Side-chain edits in a minibinder against a DUF190 domain-containing protein

The target was a DUF190 domain-containing protein from Pseudomonadota, possibly a single domain of it: MNGYQLTFFTQQDRKHHSLPLAEWLLQEARRLGIHGATLLTAAEGYGHSGRIHSAHFFELADQPVEVTMALSEGEANAIFQRLRDENINVFYVKTPIEYGMSHDR

The starting design was a minibinder of 82 residues: GPVQRKTLESKITVFDEQGKVVRERVLPPITKRMTFEELLVEYEKVDKEGEEVFDEVLPERNLGKKYKVEVQQTIFFDPEDN

This is the structural model for those sequences.
């Protein structure tokens, strides 16, 4: 299929309606019938410093979170319409791709 | 949040200050029905695994060096729960 890879860049402590924005994006992807999404979270630390690890990437501080999904143009338009309707301003990267299930080749 | 069957795939990668991968661990997939709150519990278990992987790269000679831990988690929604 032809479509887009869509990545949203947000933070663990950013919320929309009491949900982490990353969680809200995952729920919207599910509502649209998108088959899945990938989250990338990160933390930095020093050896034997004692305070190096994050416990909860979704709700900790200002650590970065990326939410990536593959979707059709129609699905991408639907997500952006939802973002407009909810007055959410979030940085994104949208890249044209071919995507699908390997059995369909 | 609502209960839904989810599959969670997780990979933990540790990078040194130069961006070189110094450790990598791919966790077995988890498939079960869970709320999003229960999913956060599974993420916490992955964070603990990340701590163990991170601790493995901290031999005495590496004290004081900065490392980055990335946790990549991919969620698949089971269509039967739609």
């Amino acid at each position: 299929m032809n479509g887009y890879q869509l990545t949203f860049f947000t933070q663990q402590d950013r919320k929309h309606h009491s949900l982490p924005l990353a969680e809200w994006l995952l729920q919207e992807a599910r509502r649209l019938g998108i088959h899945g999404a990938t989250l990338l979270t990160a933390a930095e630390g020093y050896g034997h410093s004692g305070r190096i690890h994050s416990a909860h990437f979704f709700e900790l501080a200002d650590q970065p979170v990326e939410v990536t999904m593959a979707l059709s143009e129609g699905e991408a338009n639907a997500i952006f319409q939802r973002l407009r309707d909810e007055n959410i301003n979030v940085f994104y990267v949208k890249t044209p791709i071919e995507y699908g299930m390997s059995h369909d080749r | 949040g609502p209960v839904q069957r989810k599959t969670l795939e997780s990979k933990i990668t540790v990078f040194d200050e130069q961006g070189k991968v110094v450790r990598e661990r791919v966790l077995p997939p988890i498939t079960k029905r869970m709320t999003f709150e229960e999913l956060l519990v599974e993420y916490e278990k992955v964070d603990k695994e990340g701590e163990e992987v991170f601790d493995e790269v901290l031999p005495e000679r590496n004290l004081g060096k900065k490392y980055k831990v990335e946790v990549q988690q991919t969620i698949f929604f089971d269509p039967e729960d739609n």

Let us begin with the site. The target offered an exposed strand, G36 to G47, and the binder's fourth strand paired with it through backbone hydrogen bonds. At one end, binder I75 and F77 lay against the target helix bearing L26 and R30. Alongside, the binder's first helix stretched from target E23 to target I52, F57 and F58.

All structures and effects here were computed, and none was measured in an experiment. Each variant was compared with the parent sequence, meaning the best design up to that point. Residues belong to the binder unless I assign them to the target.

1. We start with D47L, in the first helix, where the aspartate rested against target F57. The calculation strongly favored this edit, and the variant became the parent sequence. The leucine settled against target T41. Burying a carboxylate costs it its surrounding water, so a nonpolar side chain probably suited this sheltered spot better.

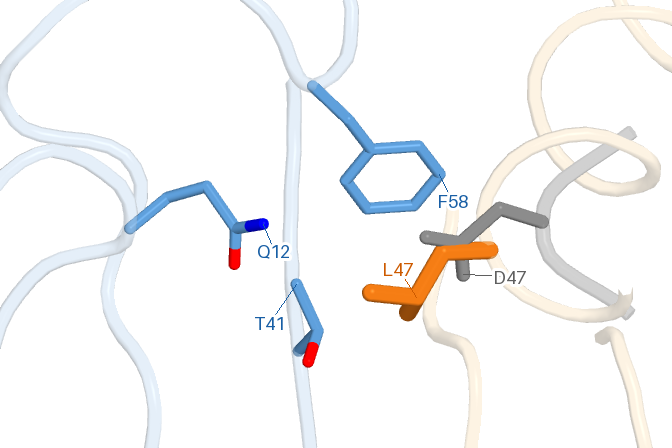
D47L near target Q12, T41 and F58, with the old binder overlaid on the new pose, the old side chain gray, the new one orange and target residues blue. The close-ups each come from a single predicted structure, whose polar contacts are dashed; a bond that most other predictions lack is treated as absent in the text.

2. F77M changed the end of the fourth strand, where the ring touched target L26, R30, H35 and G36. It was expected to reduce affinity sharply and was dropped. Methionine preserved the backbone hydrogen bond to target H35, but of those packing partners it retained only R30. A flexible chain apparently could not cover the surface as a broad ring did.

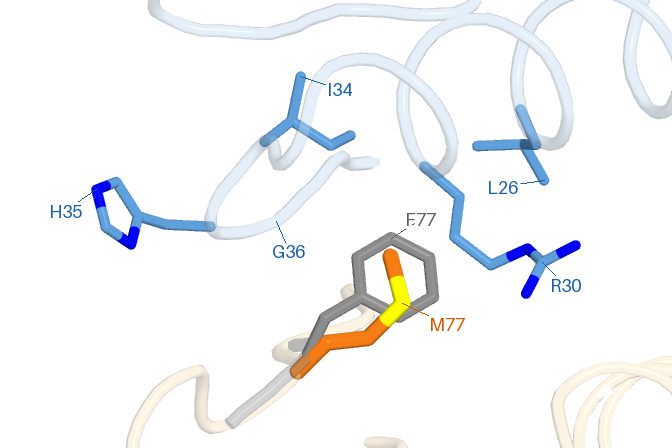
F77M beside target L26, R30, H35 and G36.

3. E51M replaced a helix glutamate that lay against target F57 and F58, close to the like charge of target E59. The calculation disfavored it, so the parent sequence stood. Methionine contacted target T41, A42 and A43 instead, and its backbone hydrogen-bonded to target S54. Leaving the aromatic pair may have cost more than relieving the repulsion gained.

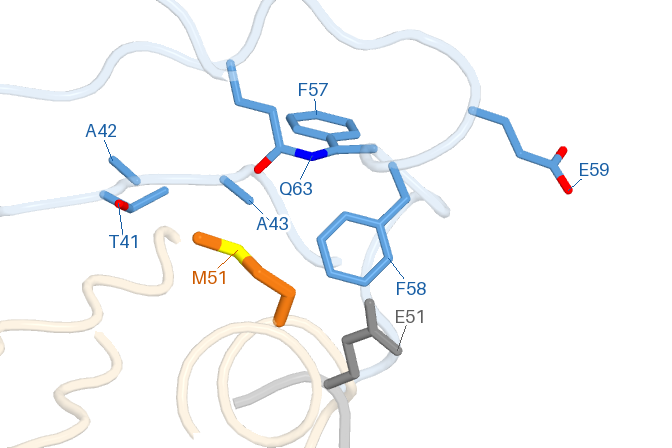
E51M among target T41, A42, A43, F57, F58 and E59.

4. Back on the fourth strand, I75E altered a residue that leaned on target L26 and shared a backbone hydrogen bond with target A37. A large loss of affinity was predicted, and isoleucine stayed. The glutamate kept the backbone bond and formed a salt bridge with target R30, but no longer touched target L26. An ion pair seems to have been a poor exchange for that hydrophobic contact.

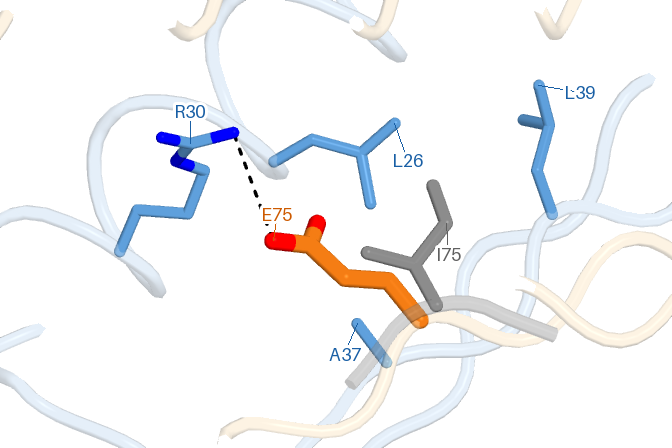
I75E with target L26, R30, A37 and L39.

5. P2G+F54D combined edits at a loop proline that grazed target R30 and a helix phenylalanine that contacted target I52. The pair was heavily disfavored and was not kept. The variant could not be placed reliably on the target, so I have no new contacts to describe. A charge beside target I52 was a plausible cause, although the added flexibility of glycine could also have mattered.

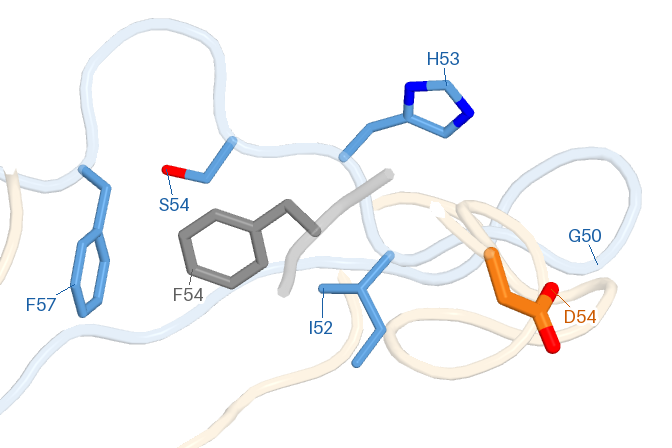
F54D near target I52, H53 and F57, with the variant overlaid on the earlier pose.

6. Y43L+F54A removed two rings from the helix: the tyrosine had touched target E23 and L39, and the phenylalanine target I52. This variant was expected to enhance affinity and became the parent sequence. L43 only brushed target L26 and L39, A54 hardly reached target I52, and some packing was lost elsewhere. The contacts did not explain the gain, and this comparison alone could not assign it to either edit.

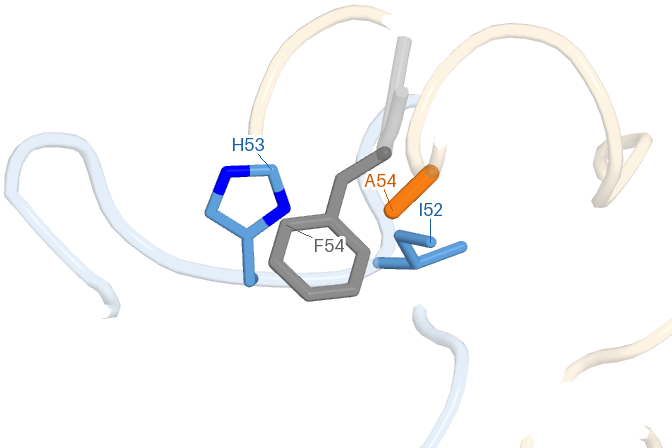
F54A beside target I52 and H53, with the old binder overlaid on the new pose.

7. L43Y+E44R restored tyrosine where leucine had lightly touched target L26 and L39, and reversed the charge of a neighbor with no stable target partner. The calculation strongly disfavored the combination, and it was set aside. No dependable model of the complex emerged. The larger ring might have fitted poorly, or the arginine might have interfered, but the two effects were not separated here.

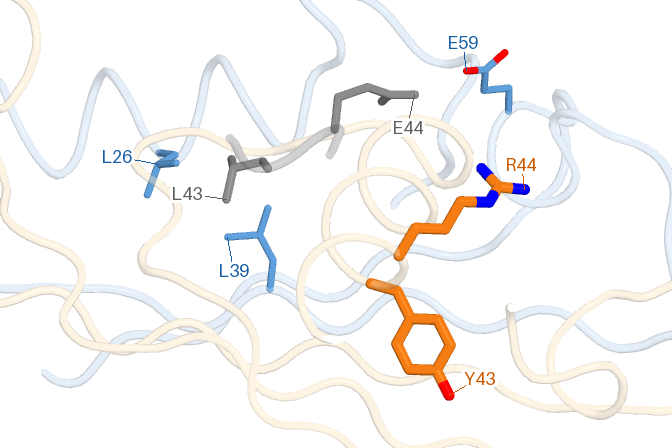
L43Y+E44R near target L26, L39 and E59, with the variant overlaid on the earlier pose.

8. E44R+L63D paired the same edit of the unengaged glutamate with one at a loop leucine lying against target H48. Predicted affinity was essentially unchanged, and the parent sequence was retained. R44 formed a salt bridge with target E23, and D63 made a backbone hydrogen bond with target G47, while L47 lost its contact with target F58. Gains and losses may have cancelled. Since R44 was tolerated here, tyrosine became the likelier culprit in variant 7.

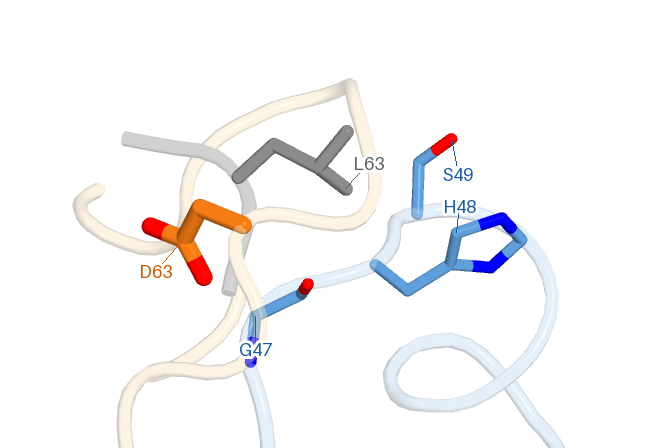
L63D alongside target G47, H48 and S49.

9. K6I took us to the first strand, where the lysine just skimmed target R30. The calculation was indifferent, and the edit was not carried forward. Isoleucine found no consistent partner, although F36 picked up target R30 and F77 picked up target H35. Position 6 was probably too peripheral to matter much.

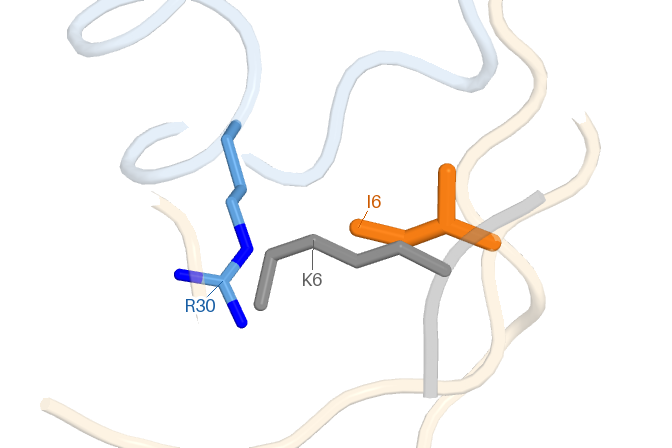
K6I near target R30.

10. A54F+T74N changed an alanine at the fringe of target I52 and a strand threonine hydrogen-bonded to target T38. The variant was neither favored nor disfavored, leaving the parent sequence in place. The ring contacted target G45 and F57, while V69 lost contact with that same F57. Asparagine maintained the bond to target T38, which suggested that either polar side chain could serve there.

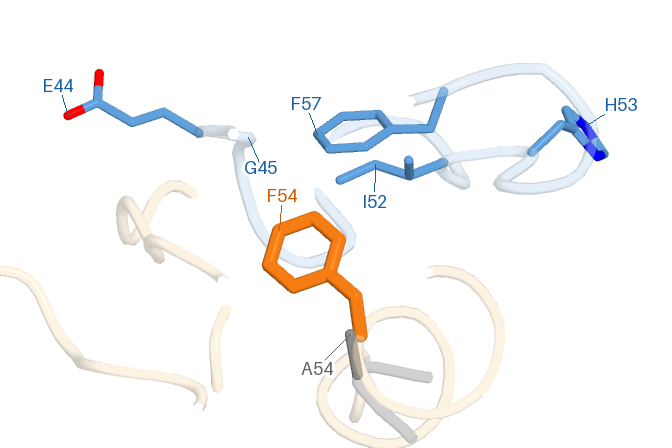
A54F among target G45, I52, H53 and F57.

11. L43A shortened the leucine that made glancing contact with target L26 and L39. It was expected to reduce affinity greatly, so leucine remained. Alanine had no lasting contact with the target; in addition, F77 lost target L26, and K68 lost target E44. Despite its sparse contacts, the leucine may have supplied bulk that kept the helix and strand seated.

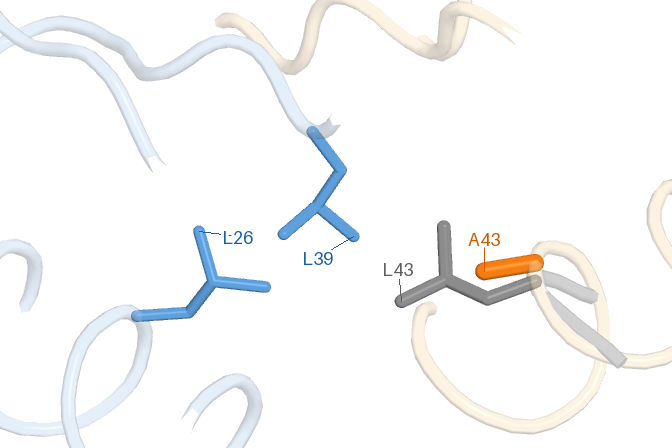
L43A facing target L26 and L39.

12. Now consider A54F alone, at the alanine that scarcely reached target I52. No appreciable change in affinity was expected, and alanine was kept. The ring again met target G45 and F57, apparently without net benefit. With alanine and phenylalanine about equal in this background, the gain in variant 6 most likely came from Y43L. The result also implied that T74N had been close to neutral.

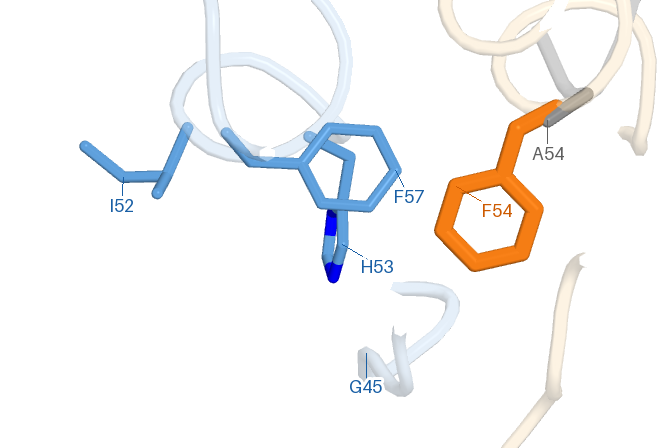
A54F with target G45, I52, H53 and F57.

13. E60L+K65H edited a loop glutamate without a regular target contact and a strand lysine whose backbone bonded to target G47. This variant was strongly disfavored and was discarded. Its position on the target was uncertain, so contacts could not explain the result. Histidine can make the same backbone bond, but either edit might have disturbed the turn into the fourth strand.

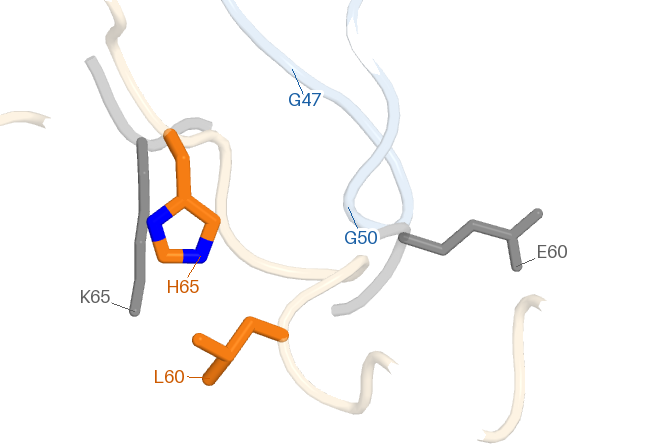
E60L+K65H near target G47 and G50.

14. L43R+L63D put charges in place of two leucines, the first lightly touching target L26 and L39, the second resting on target H48. The calculation rated it level with the parent sequence, which stayed. R43 hydrogen-bonded to target Q12 and T41 and formed a salt bridge with target E23, while D63 merely grazed target G47. Arginine's long, flexible stem may have supplied the bulk that alanine lacked, without the rigidity of tyrosine.

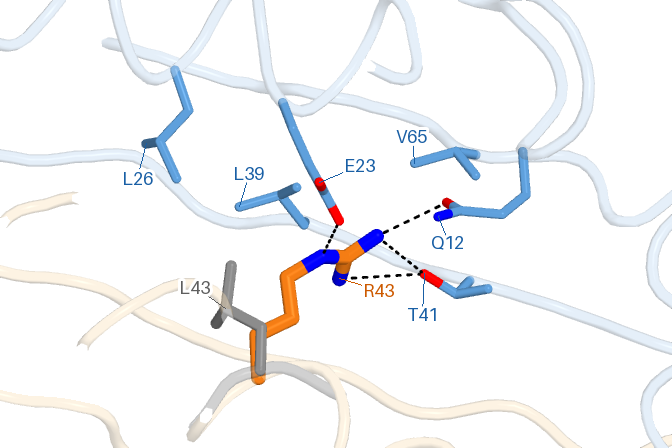
L43R among target Q12, E23, L26, L39 and T41.

15. K48N+K65R replaced a helix lysine that had no persistent target partner and the lysine backbone-bonded to target G47. Predicted affinity fell steeply, and neither edit was adopted. There was no trustworthy arrangement of the complex to inspect. Both variants that changed K65 fared badly, hinting that lysine mattered there, but each carried a second edit.

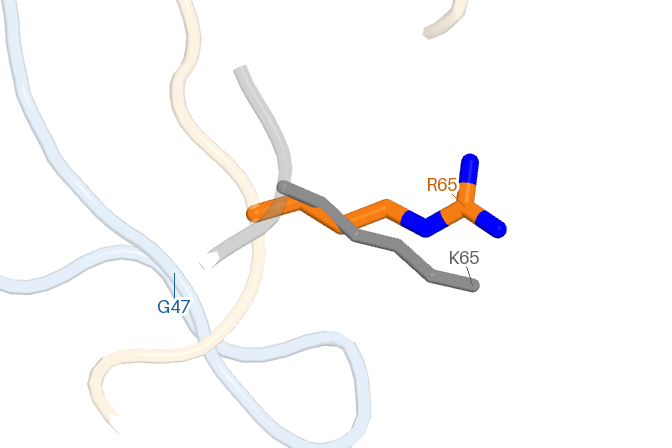
K65R beside target G47.

16. I75K placed a positive charge where isoleucine contacted target L26 and paired with the backbone of target A37. The calculation disfavored it by a wide margin, and the parent sequence held. No binding mode could be assigned with confidence. Since glutamate had also fared badly, the position probably needed a nonpolar side chain more than either charge.

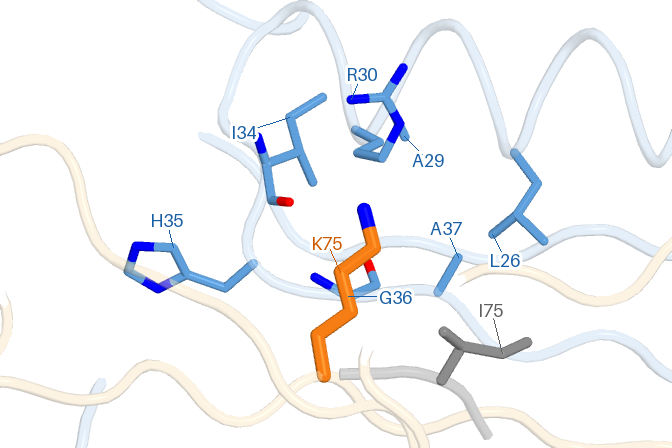
I75K near target L26, R30, I34 and A37, with the variant overlaid on the earlier pose.

The best design overall was variant 6, which carried Y43L+D47L+F54A and was strongly favored over the start by the calculation: GPVQRKTLESKITVFDEQGKVVRERVLPPITKRMTFEELLVELEKVLKEGEEVADEVLPERNLGKKYKVEVQQTIFFDPEDN

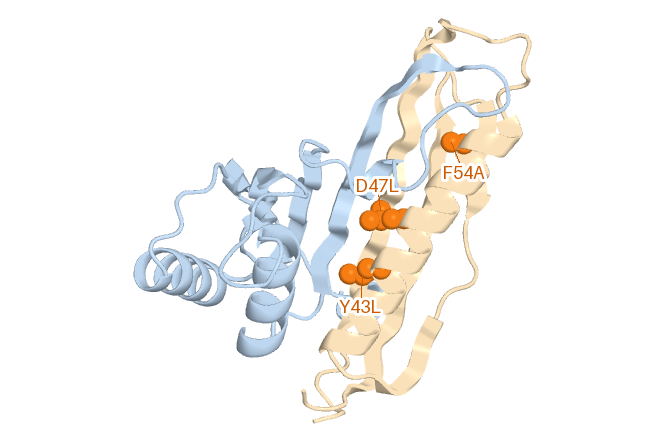
The whole final complex, with the target pale blue, the binder pale orange and the side chains of Y43L+D47L+F54A as orange spheres.

So what did this target want from a binder? The confidently modelled final interface rested on backbone pairing between the binder's fourth strand, G64 to F77, and target H35 to G47, with a salt bridge from K66 to target E44. Near target L26, the predictions favored a nonpolar isoleucine at position 75 and an aromatic ring at 77. On the helix, they favored leucine over aspartate at 47, against target T41 and F58, and glutamate over methionine at 51, against target H56, F57 and F58. Position 43 appeared to need bulk without a ring: leucine served, and arginine was tolerated alongside L63D. Positions 6, 54 and 74 allowed some latitude.

The predictions argued against either charge at 75, methionine at 77 and alanine at 43. Less certainly, because the edits came in pairs, they argued against aspartate at 54 and against replacing K65. Overall, they favored keeping the paired strand and fitting nonpolar side chains beside it, and no variant that added a salt bridge came out ahead.